The target is a DNA binding protein with this sequence: MTENYEESFDAQPESITKQQYFDRVVNVLVAAEAIKEDLKSLAKLAKANDIVGKPVVAAAKLYVKNVFEEKQAEFGAVEAEYKELTGYDDE

The starting design is a 93-residue minibinder: QNFNVFDILSWLPPDDAVRAIAFAFDLIVDDINNDDDDDDDDDDDDDDDDIEEMLALLEVLIEYLIKKAKEQGLDDEYKFLKKLNKKVQKLMS

Co-folded model of the target and the binder:
């Protein structure tokens, strides 16, 4: 049984030890906390500079998804219905 | 200028990066549920606005990572990120 040839091909695949598992979990949790704090810090930075964060982040989402023109057309239809149904007049 | 999240994620394998994003979402949800509501008498730090904006920023990050996972053929990470993003969107709605 033990090691008649140290066969590297049939060696147990690298398994994860209890210590290795703990270390990877710690790395993931530390990264998660840092991500949360970075998001919070960015939100607070916007507030400190009188930036209204919601519309800026919404714009960033449209940019990343590349859907600005699609959403613009969608709202244009909503706007037309709103004006028609409520009588809104912006001249 | 991106947040520093790309530096953090560059230190992790893709599957651990996805887990870190998922746990970051859980940490934000815990803040909603746990403490920040009332006991501290904070000066209106606008924690509600912070949490809502943090979730919106997290959604942007997840959508970017979905795009990267698709480009790199990381199917498992892609599927996981899509499910996570639905949870984030549901919480914000």
């Amino acid at each position: 049984m033990t090691e008649n040839y140290e066969e590297s091909f049939d060696a147990q695949p690298e398994s994860i030890t209890k210590q290795q598992y703990f270390d990877r979990v710690v790395n993931v949790l530390v990264a998660a906390e840092a991500i949360k704090e970075d998001l919070k810090s960015l939100a607070k930075l916007a507030k400190a500079n009188d930036i209204v964060g919601k519309p800026v982040v919404a714009a960033a989402k449209l940019y990343v998804k590349n859907v600005f023109e699609e959403k613009q057309a969608e709202f244009g239809a909503v706007e037309a219905e709103y004006k028609e149904l409520t009588g809104y007049d912006d001249e | 200028q991106n947040f520093n999240v790309f530096d953090i994620l560059s230190w992790l394998p893709p599957d651990d990066a996805v887990r870190a994003i998922a746990f970051a979402f859980d940490l934000i949800v815990d803040d909603i549920n746990n403490d920040d509501d009332d006991d501290d008498d904070d000066d209106d730090d606008d924690d509600d606005d912070d949490i809502e904006e943090m979730l919106a920023l997290l959604e942007v990050l997840i959508e970017y990572l979905i795009k990267k996972a698709k480009e790199q053929g990381l199917d498992d990470e892609y599927k996981f990120l899509k499910k996570l993003n639905k949870k984030v969107q549901k919480l914000m709605s």

The site is helical. The binder's first helix lies along the target from Arg24 to Lys36. Its second helix meets target Leu39, Leu42, Val57 and Val64, with lysines around them, and an aspartate-rich loop joins these two binder helices. All structures and effects described here are computed predictions, judged at the interface, rather than measurements. Each variant is made from and compared with the reference, the best design so far, and every swap is in the binder.

What does D45A+E63V do, in the acidic loop and second helix? It is expected to leave affinity about the same, so the starting design remains the reference. Binder Asp45 only grazes target Lys47, and alanine has no lasting contact. Binder Val63 gives up glutamate's salt bridge to target Lys65 but rests against Lys61 and Lys65, perhaps trading charge pairing for nonpolar contact.

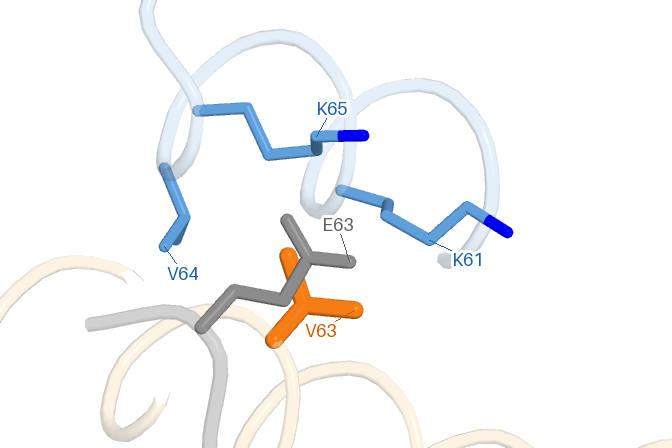
E63V beside target Lys61, Val64 and Lys65, with the old side chain gray, the new one orange and target residues blue. Only one of the repeated predictions is pictured each time, with dashes for its possible hydrogen bonds; the description keeps to bonds found in a majority of the models.

How does D45S fare alone? No real change is expected, and the reference stays. Serine loses the faint contact with target Lys47, while binder Phe3 reaches target Asp38 and binder Glu52 loses its salt bridge to target Lys54. The charge at binder position 45 appears dispensable.

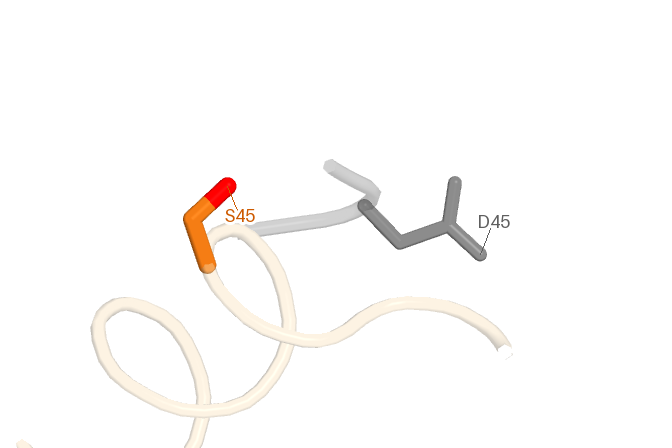
D45S, with the old binder laid onto the new pose and no target residue near enough to draw.

What comes of I8F+D45T+D50E? This variant is expected to enhance affinity and becomes the reference. At binder loop position 8, phenylalanine keeps isoleucine's contact with target Ala31 but leaves Ala34. Binder Thr45 has no lasting partner. The longer Glu50 lies against target Lys40 and Lys44, while binder Asp47 takes over Asp50's salt bridge to target Lys47. The acids may cover these lysines better, though no single swap can be credited.

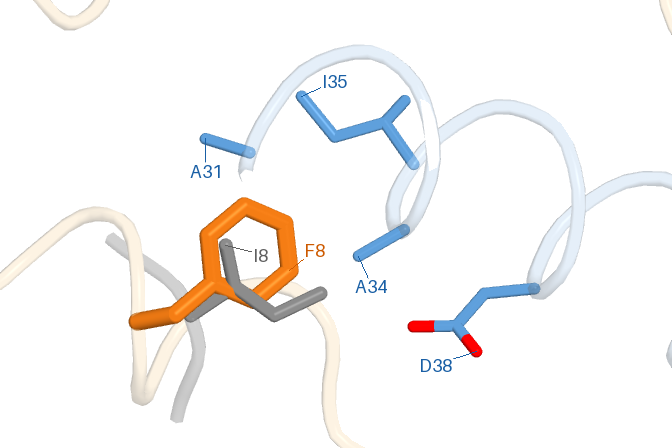
I8F with target Ala31, Ala34, Ile35 and Asp38.

How does the second helix take E53K+Y64F? The pair is expected to hurt and is dropped. Binder Lys53 keeps glutamate's contact with target Ala43 but loses Gly53, while Phe64 sits more firmly on target Val64 than tyrosine does. Binder Asp47 loses its salt bridge, and binder Leu57 leaves target Val57. A positive charge may suit this lysine-rich surface poorly, but the swaps are not tested separately.

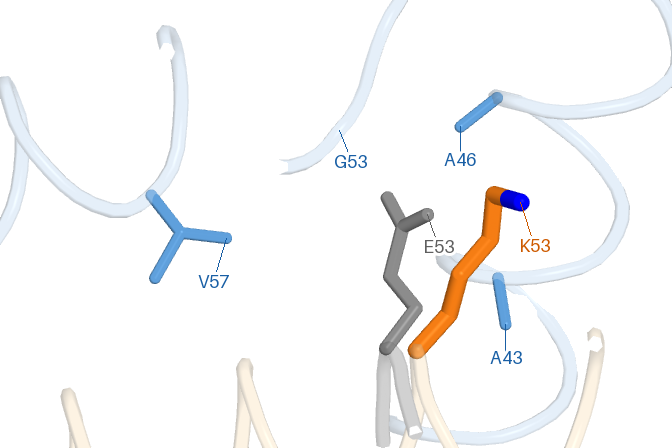
E53K with target Ala43, Ala46, Gly53 and Val57.

What happens when A56G removes a methyl group from the second helix? It is expected to help, and Gly56 is carried forward. Alanine rests on target Val57, whereas glycine hardly reaches it, and the salt bridge to target Lys47 passes from binder Asp47 to Asp46. These contacts do not explain the gain, especially as glycine usually destabilizes a helix.

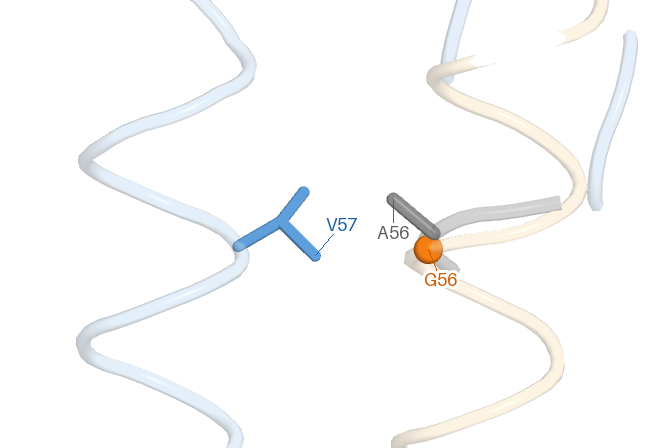
A56G next to target Val57.

What about A24V in the first helix? Reduced affinity is expected, so alanine stays. Both side chains meet target Ala32 and Ile35, and valine also reaches Lys36. Binder Leu9 gains target Ile35, but binder Glu50 loses a salt bridge to target Lys44 and binder Leu57 leaves target Leu42. The branched side chain may be too bulky where the helices approach closely.

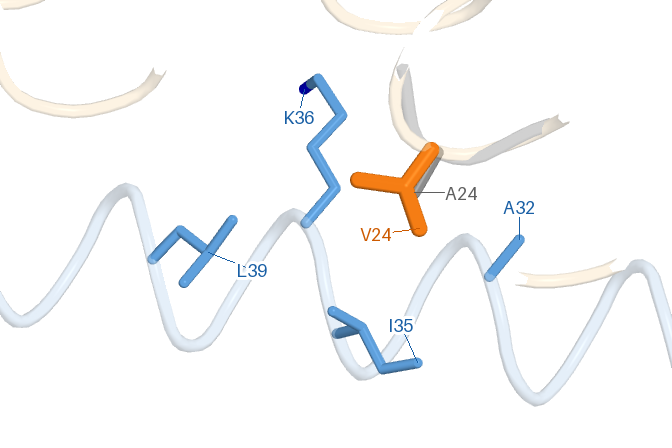
A24V with target Ala32, Ile35, Lys36 and Leu39.

How does F3Y+L27V compare? It is expected to reduce affinity and is set aside. In the binder's opening loop, Tyr3 loses phenylalanine's faint contact with target Asp38. In the first helix, Leu27 spans target Ala32, Glu33 and Lys36, while valine meets only Lys36. Binder Glu52 gains target Lys54, and binder Leu57 leaves target Leu42. Either swap could be responsible.

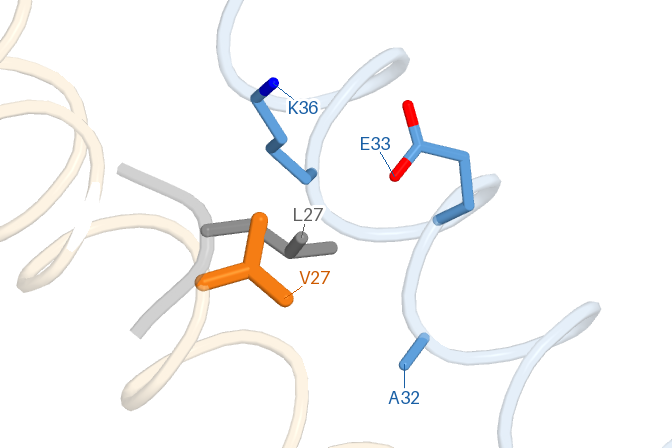
L27V with target Ala32, Glu33 and Lys36.

What does F8K do in the opening loop? Predicted affinity holds roughly level, and the reference keeps Phe8. Lysine exchanges the ring's contacts with target Ala31 and Ile35 for Ala34 and a salt bridge to Asp38. Binder Leu9 picks up target Ile35, while binder Asp46 loses its bridge to target Lys47. Gains and losses may cancel.

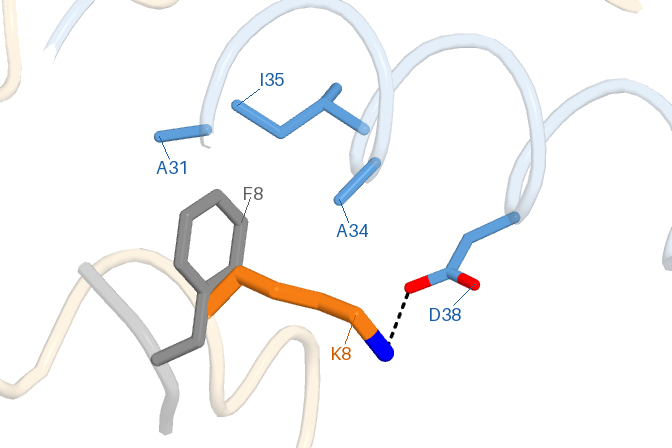
F8K with target Ala31, Ala34, Ile35 and Asp38.

What is the effect of F3M+V60L? It is expected to hurt badly, and neither swap is kept. Binder Met3 lacks even phenylalanine's slight contact with target Asp38. In the second helix, Leu60 adds target Val64 to valine's partners, Ala60 and Lys61, while binder Phe8 loses target Ile35. Leucine may crowd the interface, though the contacts do not account for so large a loss.

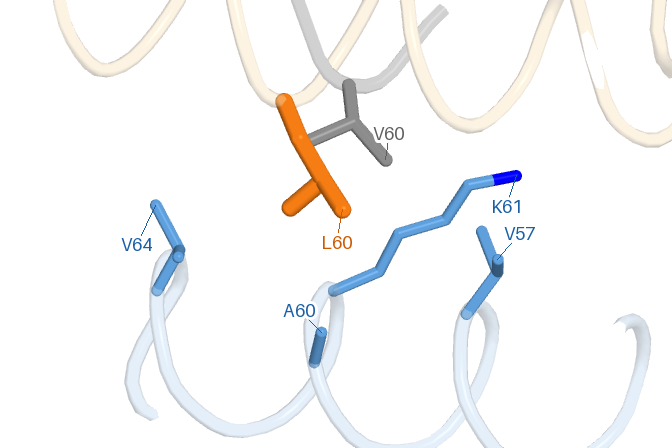
V60L with target Val57, Ala60, Lys61 and Val64.

How does the first helix take D15W+A20R+F23Y? A large reduction in affinity is expected, and the reference stands. Before the swaps, binder Asp15 forms a salt bridge with target Arg24, Ala20 sits on target Val28 and Ala31, and Phe23 covers target Val28 and Leu29. The variant cannot be placed reliably, so its contacts are unknown. Losing the acid, forcing arginine into a small nonpolar space or adding a hydroxyl could each contribute.

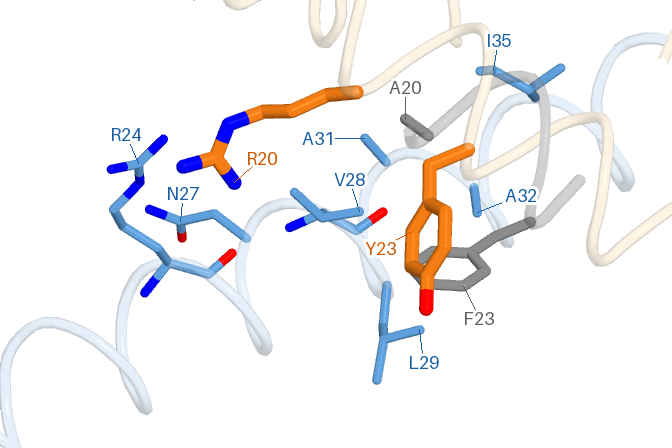
A20R+F23Y laid onto the earlier design's pose, with target Arg24, Asn27, Val28, Leu29, Ala31, Ala32 and Ile35.

What follows from L27S+D46V? The pair is expected to enhance affinity, making a new reference. Binder Ser27 gives up leucine's contacts with target Ala32 and Glu33 but hydrogen bonds to Lys36, which the side chain of the earlier Val27 cannot do. Binder Val46 trades a salt bridge with target Lys47 for contact with Lys40, to which binder Asp44 gains a backbone hydrogen bond. Binder Leu9 and Ala20 gain target Ile35 and Ala32, respectively, though binder Glu63 loses its bridge to target Lys65. The new hydrogen bonds may contribute, but the credit is shared.

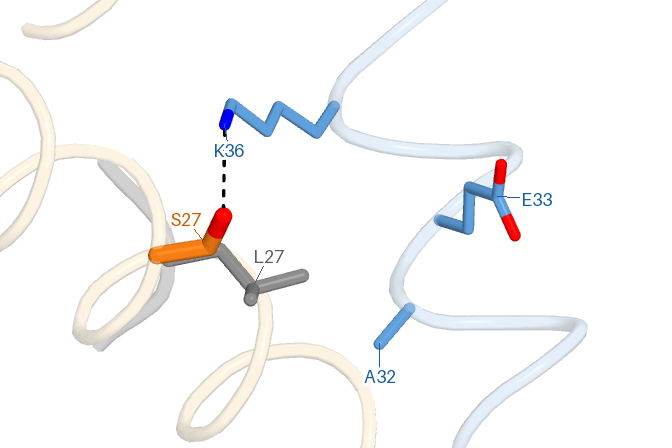
L27S with target Ala32, Glu33 and Lys36.

Where does D15E+D47S+E77Q leave the design? Little change in affinity is expected, and the swaps are not adopted. Binder Glu15 and Ser47 only brush target Arg24 and Lys47, where the aspartates form salt bridges. Position 77, in the binder's third helix, has no lasting target contact either way. Binder Glu50 now pairs with target Lys47, suggesting that neighboring acids can cover for one another.

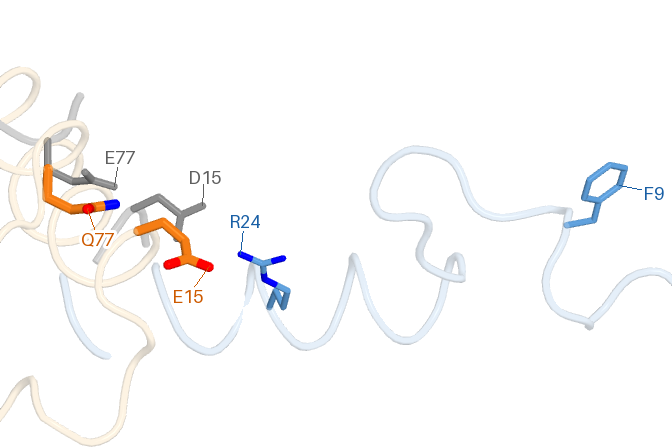
D15E+E77Q, with target Phe9 and Arg24.

How does F8K+K67E fare? It is expected to help, and both swaps enter the reference. By now binder Phe8 only skims target Asp38, whereas lysine forms a salt bridge with it and touches Ala34. In the second helix, Lys67 grazes target Val64 and Asn66, and Glu67 grazes Val64 and Lys65, where a negative charge may be more welcome. F8K alone is neutral on an earlier reference, so the gain could reflect K67E, the changed surroundings of position 8, or both.

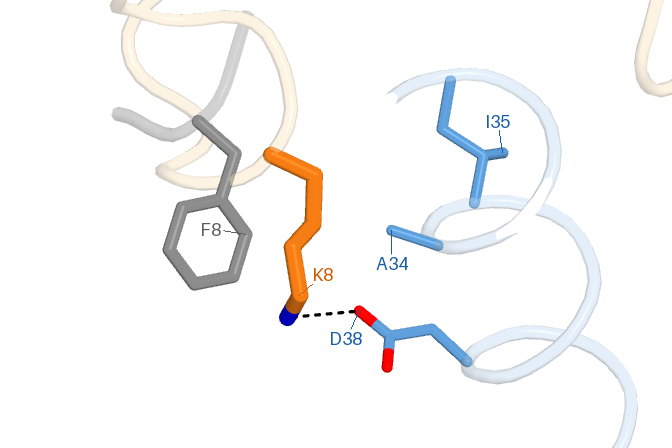
F8K with target Ala34, Ile35 and Asp38.

What does D16E+L61F bring, with a swap in each interface helix? It is expected to reduce affinity and is discarded. Binder Glu16 keeps aspartate's salt bridge to target Arg24 and contact with Val28, while Phe61 loses leucine's light touch on target Ile35. Binder Trp11 and Leu12 come away from target Asn27, and Trp11 also leaves target Ala31. Either larger side chain might displace the opening loop.

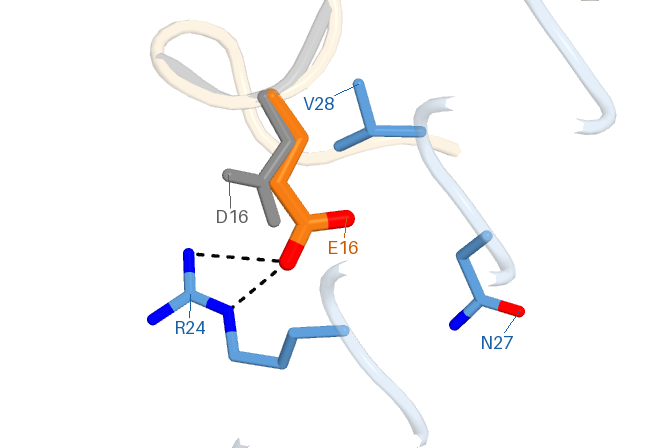
D16E with target Arg24, Asn27 and Val28.

What about L74D, in the loop after the second helix? This swap is expected to hurt, so leucine remains. Neither residue has a lasting target contact, yet binder Lys8 loses its bridge to target Asp38 and binder Trp11 leaves target Asn27 and Ala31. The effect is presumably indirect, perhaps because a charge disturbs the binder's own nonpolar packing.

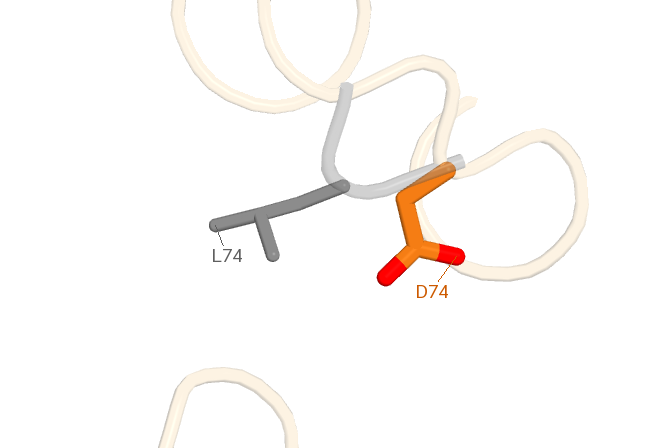
L74D, with no target residue near enough to draw.

How does A20V+A24V affect the design? Lower affinity is expected, and both alanines stay. Binder Val20 meets the same target Val28, Ala31 and Ala32 as alanine, and Val24 again adds target Lys36. Despite gains elsewhere, including binder Leu57 on target Leu39, binder Trp11 and Leu12 lose their hold around target Asn27. Added bulk may shift the helix, but A24V is already unfavorable alone, so the role of A20V is uncertain.

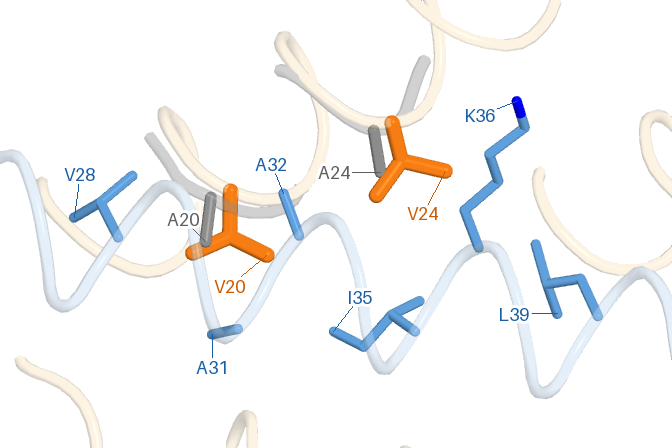
A20V+A24V with target Val28, Ala31, Ala32, Ile35, Lys36 and Leu39.

What does E53H do in the second helix? It is expected to make little difference, leaving the reference unchanged. Histidine retains glutamate's contacts with target Ala43 and Gly53, and binder Val60 gains target Val57. A negative charge therefore seems unnecessary at this position.

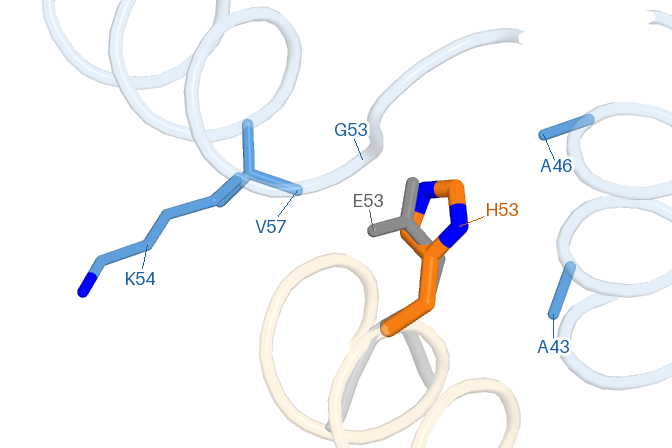
E53H with target Ala43, Ala46, Gly53, Lys54 and Val57.

The best design overall carries I8K+L27S+D45T+D46V+D50E+A56G+K67E. It is expected to have much higher affinity than the start, and its interface is predicted with confidence. Its sequence is: QNFNVFDKLSWLPPDDAVRAIAFAFDSIVDDINNDDDDDDDDDDTVDDDEIEEMLGLLEVLIEYLIEKAKEQGLDDEYKFLKKLNKKVQKLMS

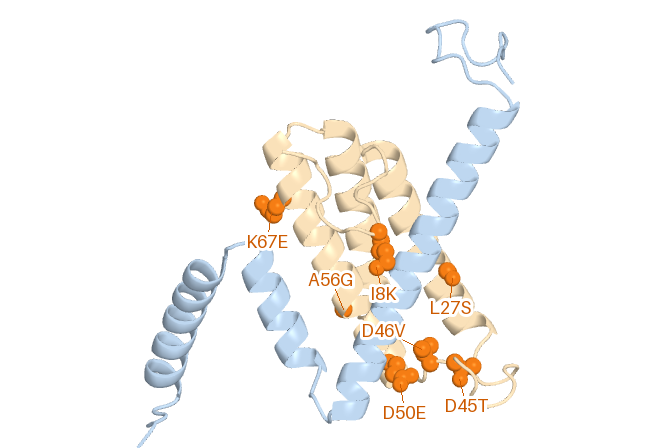
The whole final complex, with the target pale blue, the binder pale orange and side chains that differ from the start as orange spheres.

Against this target, the predictions favor a closely fitted nonpolar center. In the binder's first helix, small Ala20 and Ala24 lie against target Val28, Ala31, Ala32 and Ile35, with aromatic Phe23 over target Val28 and Leu29. In the second, Met54, Leu57 and Leu58 cover the patch of target Leu39, Leu42 and Val57. Binder Val60 and Tyr64 meet target Val64, and glycine is preferred to alanine at binder position 56. The opening loop extends this surface, with Leu9 on target Ile35 and Trp11 and Leu12 around target Asn27.

Around that center, the predictions favor polar and mostly acidic partners. Binder Asp15 and Asp16 pair with target Arg24, binder Ser27 and Asp31 with target Lys36, and binder Asp47, Glu50 and Glu59 with target Lys47, Lys44 and Lys61, respectively. Binder Lys8 complements target Asp38. Ser27 is favored together with Val46, and Lys8 together with Glu67, while binder positions 45 and 53 can do without an acid.

The predictions argue against valine at binder position 24 and aspartate at 74, even though the latter has no lasting target contact. Less certainly, because the evidence comes from combined swaps, they also argue against extra bulk at binder positions 20, 60 and 61 and against lysine at 53.